The surface this antibody covers is mostly helical, with histidines and aspartates on one side and, on the other, arginines interspersed with hydrophobic side chains. It belongs to a putative heme iron utilization protein from Actinomycetota, and the binder is an Fv made of heavy and light variable domains. All structures and binding effects described here come from computer prediction, with no laboratory test behind them.

Target sequence: MSNPFTADVIAAITKHMNHDHADDTLLICRGVGGRPTATAARMLTFDGDGGDYAVTVDGTEEEIRIPWERPLRERPEVRPEIVRLYRESAAALHARA

Starting Fv: VH: EVQLLESGGGLVQPGGSLRLSCAASGFIFSFFSMSWVRQAPGKGLEWVSAISSIGGKTYYADSVKGRFTISRDNSKNTLYLQMNSLRAEDTAVYYCAKLYFMLDYWGQGTLVTVSS VL: DIQMTQSPSSLSASVGDRVTITCRASQSIDSLLNWYQQKPGKAPKLLIYAASLLESGVPSRFSGSGSGTDFTLTISSLQPEDFATYYCQQSYKFGRLTFGQGTKVEIK

Predicted complex (target, then binder):
């Protein structure tokens, strides 16, 4: 299926996440992304089914994919889902303490 | 339980300094960004400052920039706010809060009174 | 900075009433809008995040809606324990978080 999001929408959201919410992106990758020892992360792109991230673990960068809870088609759905993943990750990492 | 306990508030004269501390427990402190939010008596909430999980990035409201410094010691699970050149308008209850996409846990606050 | 304007500043309502509080952002914040409840003498409590997502343990009578610049918090059937001040807050511009001025809800 084609990506329902335009390049402009993808660029706006990933830029915002990487410039203003880098720590939040790292938390998501540590939590739902399954990389609790990650030291850096950035959001690379996304489509209707999930987002792709670059994650640094033990000095090595890898790419991981984190699916959305459900398929997304419109911009207003994307940031609430990112925040849902963030909240889920915070809860998962809290439970490890 | 997530617990945030602020301390260091008190009465100080204008131009003075105070250092606030926030002791954190019940979560892996080094994983989370932290914020300070204040509330003047009878007034609304005002965000003051935030710091990234590893301390590399700090942010300040214009009203405190240059006078306040946020810091953290991840080995001690403690957040700090150094307040210099205090003014009467800095009089408020200061809250420590967890995260910044949403402020999901708040401490009880510590009162700072700036008065002659 | 992104200004957040709440309306009304205060309201008085009876138990069982439907209460609606609005929040307007001075520019689009997508859905990065949170709602907090603060009771007298207490720290604020997160109710809703990302405009419409209910925080764990928050009663289902609370709901949020909106995106872009216009947002609403609704209490479907006001209860005596809902006497509080409610704040909206944008988290779109990290490092520049801003709150609305608050809406005081009084129970008749």
């Amino acid at each position: 299926m084609s990506n329902p999001f335009t390049a402009d929408v993808i660029a706006a959201i990933t830029k915002h996440m990487n410039h203003d919410h880098a720590d939040d992106t790292l938390l998501i990758c540590r939590g739902v992304g399954g990389r609790p020892t990650a030291t850096a992360a950035r959001m690379l792109t996304f489509d209707g089914d999930g987002g792709d991230y670059a994650v640094t673990v033990d000095g090595t960068e890898e790419e991981i994919r984190i699916p959305w809870e459900r398929p997304l088609r419109e911009r207003p759905e994307v940031r609430p889902e990112i925040v849902r993943l963030y909240r889920e990750s915070a809860a998962a990492l809290h439970a490890r303490a | 339980e997530v617990q945030l306990l602020e301390s260091g508030g008190g009465l100080v004269q204008p131009g003075g300094s105070l250092r606030l501390s926030c002791a954190a427990s019940g979560f892996i402190f080094s994983f989370f960004s932290m914020s300070w939010v204040r509330q003047a008596p009878g007034k609304g909430l005002e965000w003051v400052s935030a710091i990234s999980s590893i301390g590399g990035k700090t942010y300040y409201a214009d009203s405190v920039k240059g006078r306040f410094t946020i810091s953290r010691d991840n080995s001690k699970n403690t957040l700090y706010l150094q307040m210099n050149s205090l003014r009467a308008e800095d009089t408020a209850v200061y809250y420590c809060a967890k995260l910044y996409f949403m402020l999901d846990y708040w401490g009880q606050g510590t009162l700072v009174t700036v008065s002659s | 900075d992104i200004q957040m304007t709440q309306s009304p500043s205060s309201l008085s309502a009876s138990v069982g009433d439907r209460v609606t509080i609005t929040c307007r952002a001075s520019q689009s914040i997508d859905s990065l809008l949170n709602w907090y409840q603060q009771k007298p003498g207490k720290a604020p409590k997160l109710l809703i995040y990302a405009a419409s997502l209910l925080e764990s343990g928050v009663p289902s009578r609370f709901s949020g809606s909106g995106s872009g610049t216009d947002f609403t918090l609704t209490i479907s059937s006001l209860q005596p324990e809902d006497f509080a001040t409610y704040y909206c807050q944008q988290s779109y511009k990290f490092g520049r978080l801003t709150f609305g001025q608050g809406t005081k809800v009084e129970i008749k």

Residues are numbered sequentially along each chain, not by an antibody scheme, and those labelled heavy or light belong to the binder. Each mutant is made from and compared with the baseline, the best design so far.

We begin with light L32H in CDR-L1, where the leucine packs against target R79. The swap is predicted to destabilize the complex. Histidine keeps that packing and adds a hydrogen bond to R79, but heavy F101 loses its contact with target V83. The new bond may not repay the cost of burying a more polar side chain and disturbing the packing nearby.

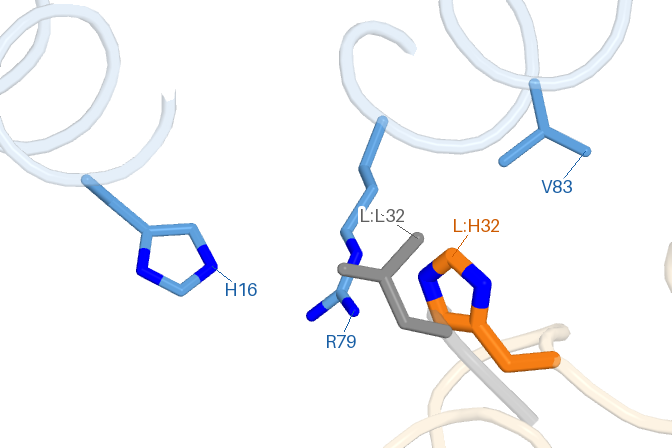
Light L32H with target H16, R79 and V83; in the close-ups the old side chain is gray, the new one orange and the target's residues blue. In every panel, a dashed line is a polar contact in that particular model; the description keeps to bonds found in a majority of the models.

Heavy F101G removes a CDR-H3 ring that lies against target H21, D24, V83 and Y86. The prediction is a less stable complex. Glycine only grazes D24 and Y86, and the neighboring heavy L99 and M102 also lose their packing on Y86. Having no side chain here probably leaves a gap and loosens the loop.

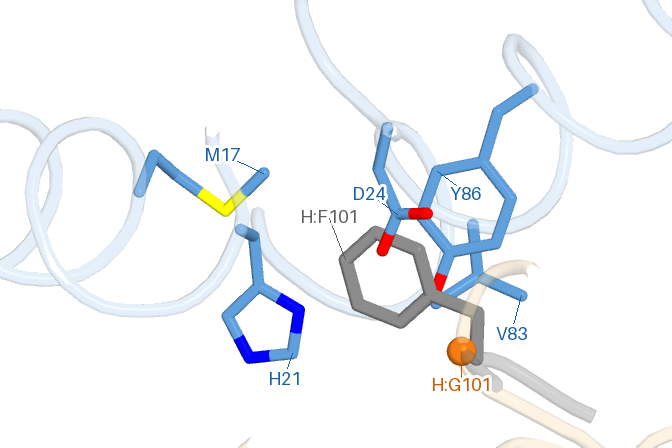
Heavy F101G with target M17, H21, D24, V83 and Y86.

In CDR-L3, light Y92T replaces a tyrosine that packs on target H16 and forms a backbone hydrogen bond with it. Predicted stability is about the same, so the baseline stays. Threonine gives up both interactions and just brushes target R79, while heavy K57 gains a hydrogen bond to the backbone of target H19. The H16 contact seems either minor or easily compensated.

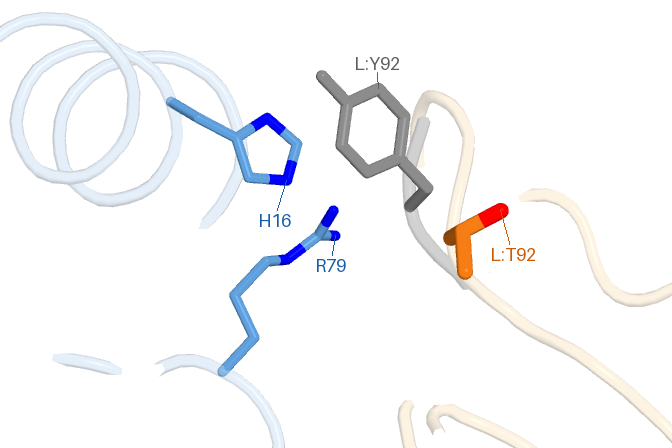
Light Y92T with target H16 and R79.

Heavy F31W/S53H changes CDR-H1 and CDR-H2 together. The phenylalanine rests on target R30 and L93, and the serine hydrogen-bonds to target D23 through both backbone and side chain. This pair is predicted to destabilize the complex greatly. Tryptophan lies on L93 and target R96, while histidine packs on D23 and bonds to R30 instead. Added bulk and the lost bonds to D23 are plausible causes, but neither swap can be blamed alone.

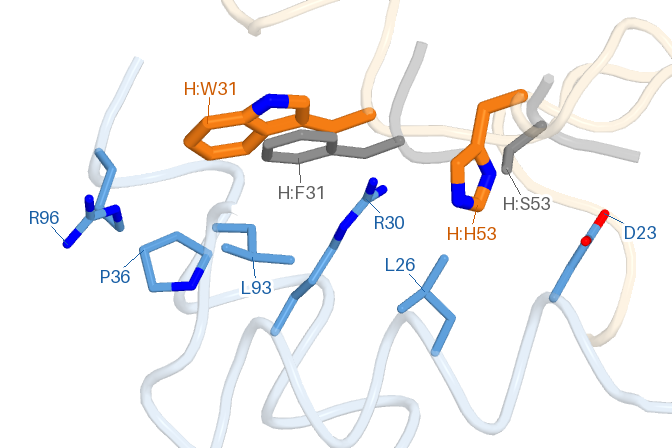
Heavy F31W/S53H with target D23, L26, R30, P36, L93 and R96.

Light Y49R alters a framework tyrosine that leans on target V83 and R87. A large destabilization is predicted, and the mutant has no reliable binding pose from which to read contacts. One possible reason is that arginine removes the aromatic surface while bringing positive charge close to R87.

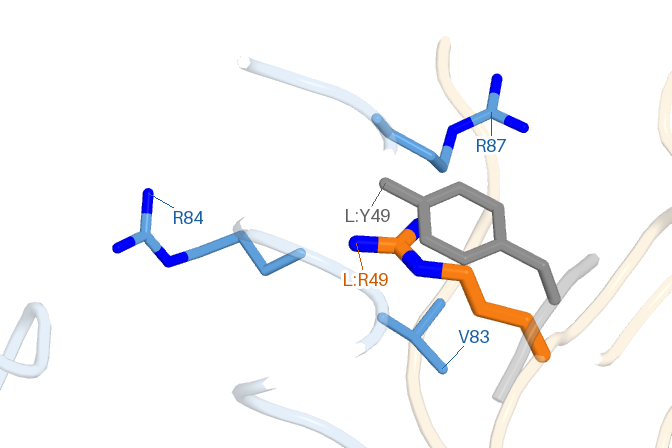
Light Y49R with target V83, R84 and R87.

Light Y49D puts the opposite charge in place of that same tyrosine beside target V83 and R87. It too is predicted to destabilize the complex severely, again leaving the pose uncertain. Since both charges fare badly, repulsion cannot be the whole explanation. More likely the position needs a broad, neutral ring to cover the valine and lie along the arginine.

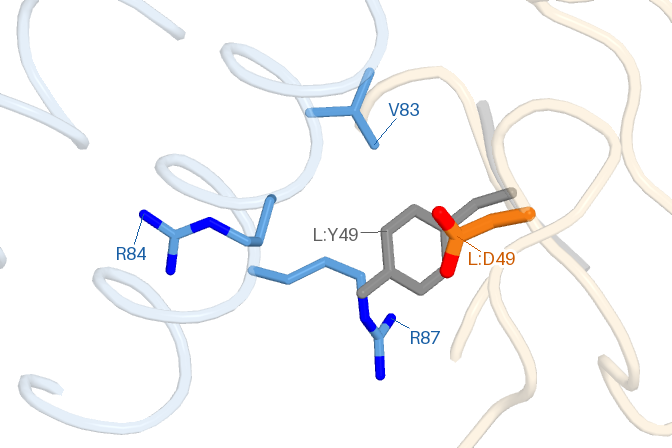
Light Y49D with target V83, R84 and R87.

Heavy F31L returns to the phenylalanine on target R30 and L93. The swap leaves predicted stability essentially unchanged and is not kept. Leucine packs on both residues and adds a backbone hydrogen bond to R30, suggesting that a moderate hydrophobic side chain serves here as well as the ring.

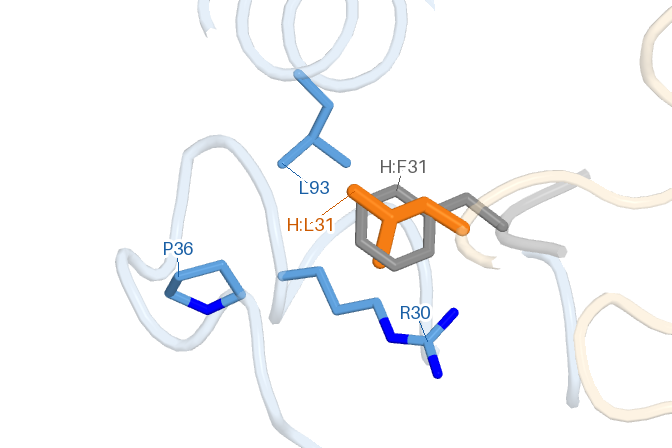
Heavy F31L with target R30, P36 and L93.

Heavy F101T places a small polar residue where the ring meets target H21, D24, V83 and Y86. It is predicted to stabilize the complex and becomes the baseline. Threonine retains packing on V83 and Y86 and hydrogen-bonds to D24, while heavy K57 reaches the backbone of target H19. Unlike glycine, it offers both a methyl group and a hydroxyl, which probably suits a spot where hydrophobic surface meets a carboxylate.

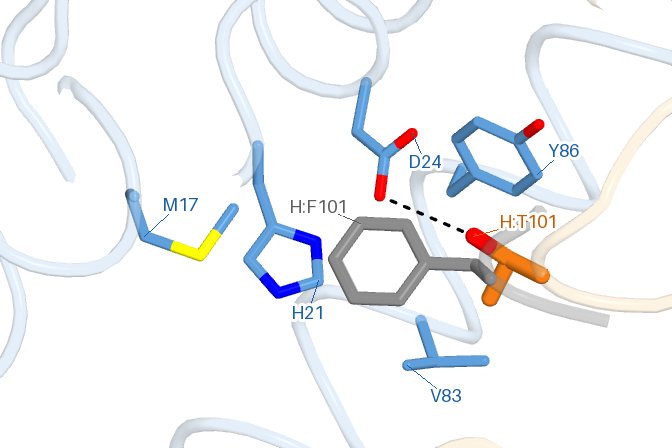
Heavy F101T with target M17, H21, D24, V83 and Y86.

Heavy Y100N/T101F restores the phenylalanine and changes its neighbor. In the current baseline, heavy Y100 makes only faint contact with target D20, D23, D24 and Y86, while heavy T101 bonds to D24 and packs on V83 and Y86. Together the swaps are predicted to stabilize the complex further, and both are carried forward.

Asparagine now supplies the hydrogen bond to D24 and packs on D24 and Y86. The restored ring regains its original partners and also reaches target M17 and I82, and heavy K98 bonds to Y86. This design differs from the start only by heavy Y100N, so that swap accounts for the net gain, perhaps because a compact amide satisfies D24 while letting the ring settle more fully.

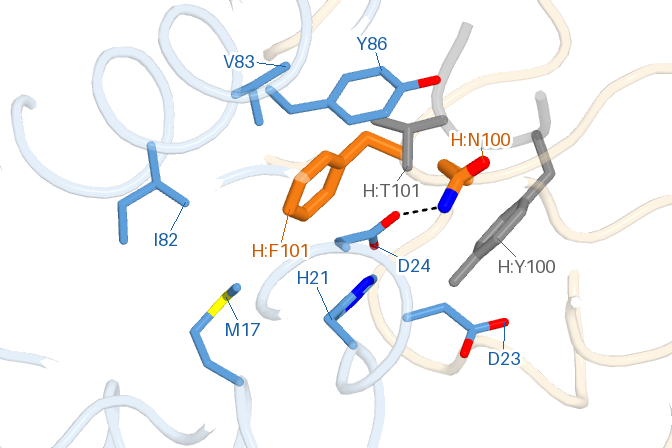
Heavy Y100N/T101F with target M17, H21, D23, D24, I82, V83 and Y86.

Light K93R exchanges a CDR-L3 lysine that scarcely reaches target D20. No real change in stability is predicted, and lysine stays. Arginine is just as loosely engaged with D20, so the swap seems to preserve the charge without adding a useful interaction.

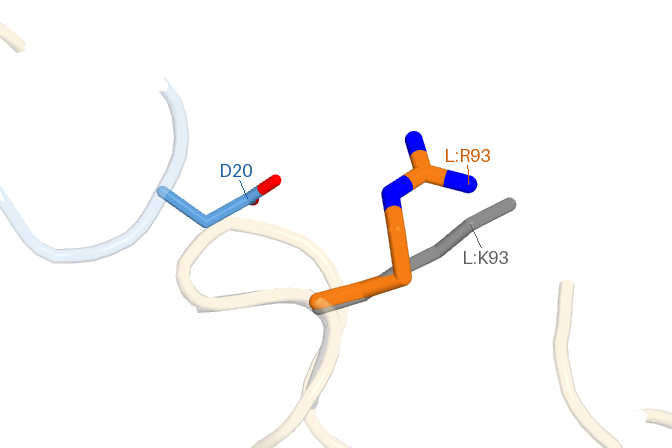
Light K93R with target D20.

Heavy S33N lengthens a CDR-H1 side chain that, in this baseline, hydrogen-bonds to target D23. A more stable complex is predicted, making this the new baseline. Asparagine packs against D23 without the serine's bond. Around it, heavy I54 gains packing on target D23 and L26, and heavy F31 on target L27. The benefit may come from a closer fit across the whole patch.

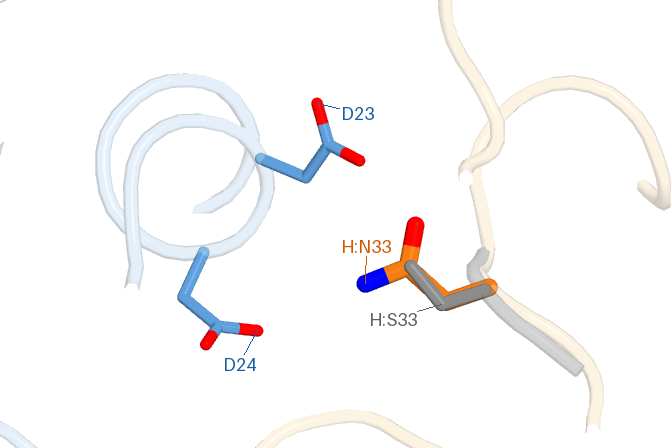
Heavy S33N with target D23 and D24.

Heavy I28T, also in CDR-H1, replaces an isoleucine resting on A97 at the target's C-terminus. The complex is predicted to be about as stable as before, and the swap is set aside. Threonine only skims target L93 and A97, and heavy I54 slips off target D23. Packing at this edge of the interface appears to count for little.

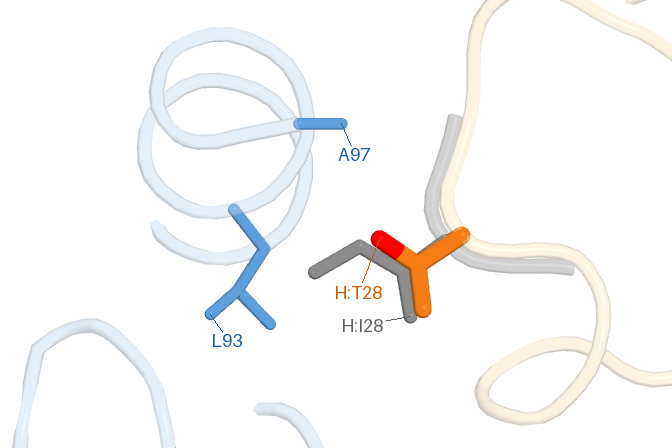
Heavy I28T with target L93 and A97.

Heavy F27L/N100D changes a CDR-H1 phenylalanine that packs on target H94, along with the asparagine that bonds to target D24 and packs on D24 and Y86. The combination is predicted to destabilize the complex. Leucine hardly reaches H94. Aspartate packs on Y86 and hydrogen-bonds to it but leaves D24, and heavy F32 and K98 lose their contacts with Y86. Replacing a hydrogen-bond donor with a negative charge next to D24 is a likely cost, though the leucine may contribute too.

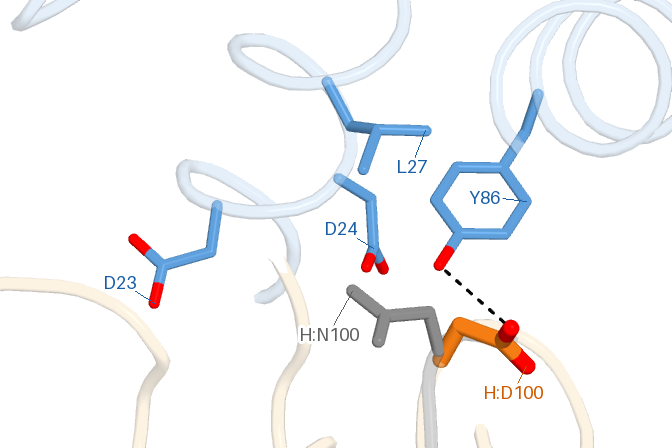
Heavy N100D with target D23, D24, L27 and Y86.

Heavy N100R/F101G replaces both the asparagine bonded to target D24 and the ring seated among target M17, H21, D24, I82, V83 and Y86. The predicted result is a sharply destabilized complex with no dependable pose. Glycine was already unfavorable here in the starting design, and a long arginine may crowd the space that asparagine fits, but their shares cannot be separated.

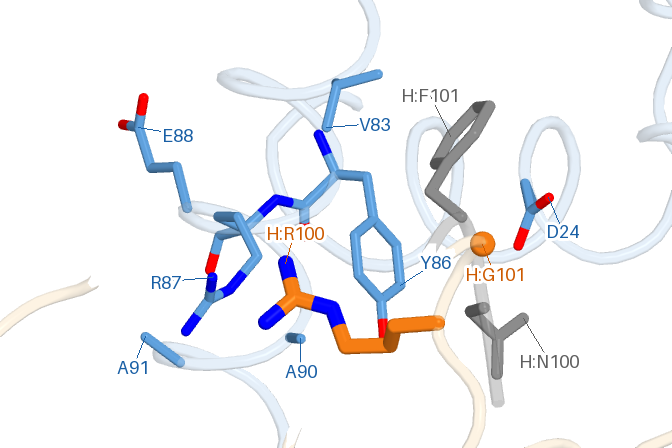
Heavy N100R/F101G, laid onto the baseline's pose, with target D24, V83, Y86, R87, E88, A90 and A91.

Light A50S adds a hydroxyl to a CDR-L2 alanine that packs on target P80 and V83. This swap is predicted to destabilize the complex strongly. Serine keeps only marginal contact with either, light S31 loses its hydrogen bond to the backbone of target P76, and heavy I54 comes away from target D23 and L26. A polar group probably sits poorly against proline and valine, and the distant losses suggest that the whole Fv shifts a little.

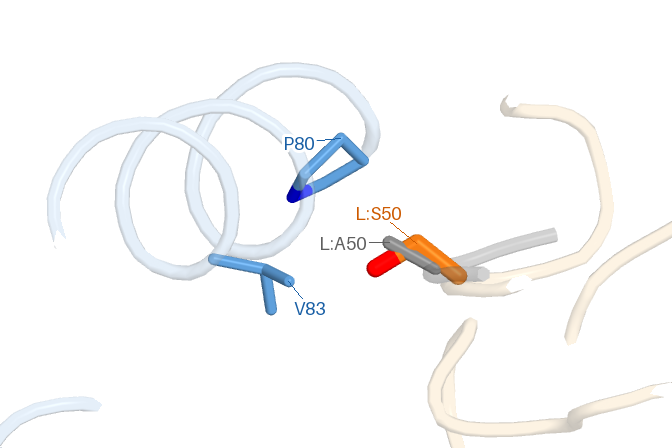
Light A50S with target P80 and V83.

The best design overall carries heavy S33N/Y100N, with heavy F101 restored and the light chain unchanged. Its complex is predicted to be far more stable than the starting one, and its interface is modelled with confidence.

Final Fv: VH: EVQLLESGGGLVQPGGSLRLSCAASGFIFSFFNMSWVRQAPGKGLEWVSAISSIGGKTYYADSVKGRFTISRDNSKNTLYLQMNSLRAEDTAVYYCAKLNFMLDYWGQGTLVTVSS VL: DIQMTQSPSSLSASVGDRVTITCRASQSIDSLLNWYQQKPGKAPKLLIYAASLLESGVPSRFSGSGSGTDFTLTISSLQPEDFATYYCQQSYKFGRLTFGQGTKVEIK

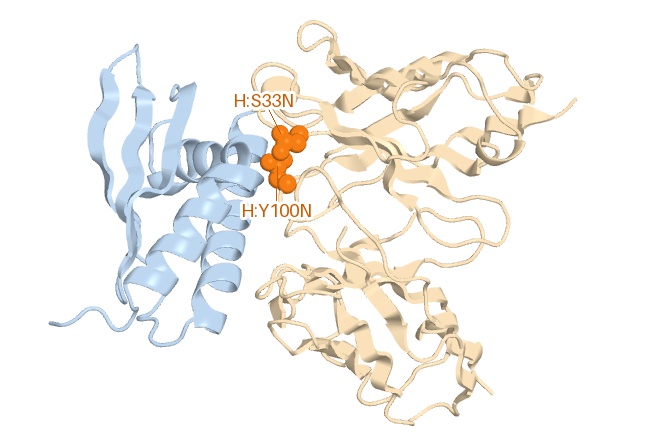
The whole final complex, with the target in pale blue, the binder in pale orange and the side chains that differ from the start as orange spheres.

Against this target, the predictions favor a snug center around target D24, V83 and Y86. Heavy 100 does best with a compact, neutral hydrogen-bond donor for D24, paired with phenylalanine at heavy 101 to fill the hollow lined by target M17, H21, I82, V83 and Y86. Threonine is favored at heavy 101 when its neighbor is still tyrosine, so these positions should be judged together. Beside target D23, asparagine is preferred to serine at heavy 33.

On the light chain, the predictions favor an aromatic ring at 49 over target V83 and R87, a small nonpolar residue at 50 against target P80 and V83, and leucine over histidine at 32 beside target R79. Light D30 and E55 form modelled salt bridges with the target's arginines, although no mutant tests them. Heavy 28 and 31 and light 92 and 93 each tolerate a modest swap without predicted gain.

The predictions argue against either charge at light 49, a hydroxyl at light 50 and glycine at heavy 101. Charge at heavy 100 and extra bulk at heavy 31 and 53 also call for caution, though those swaps appear only in pairs.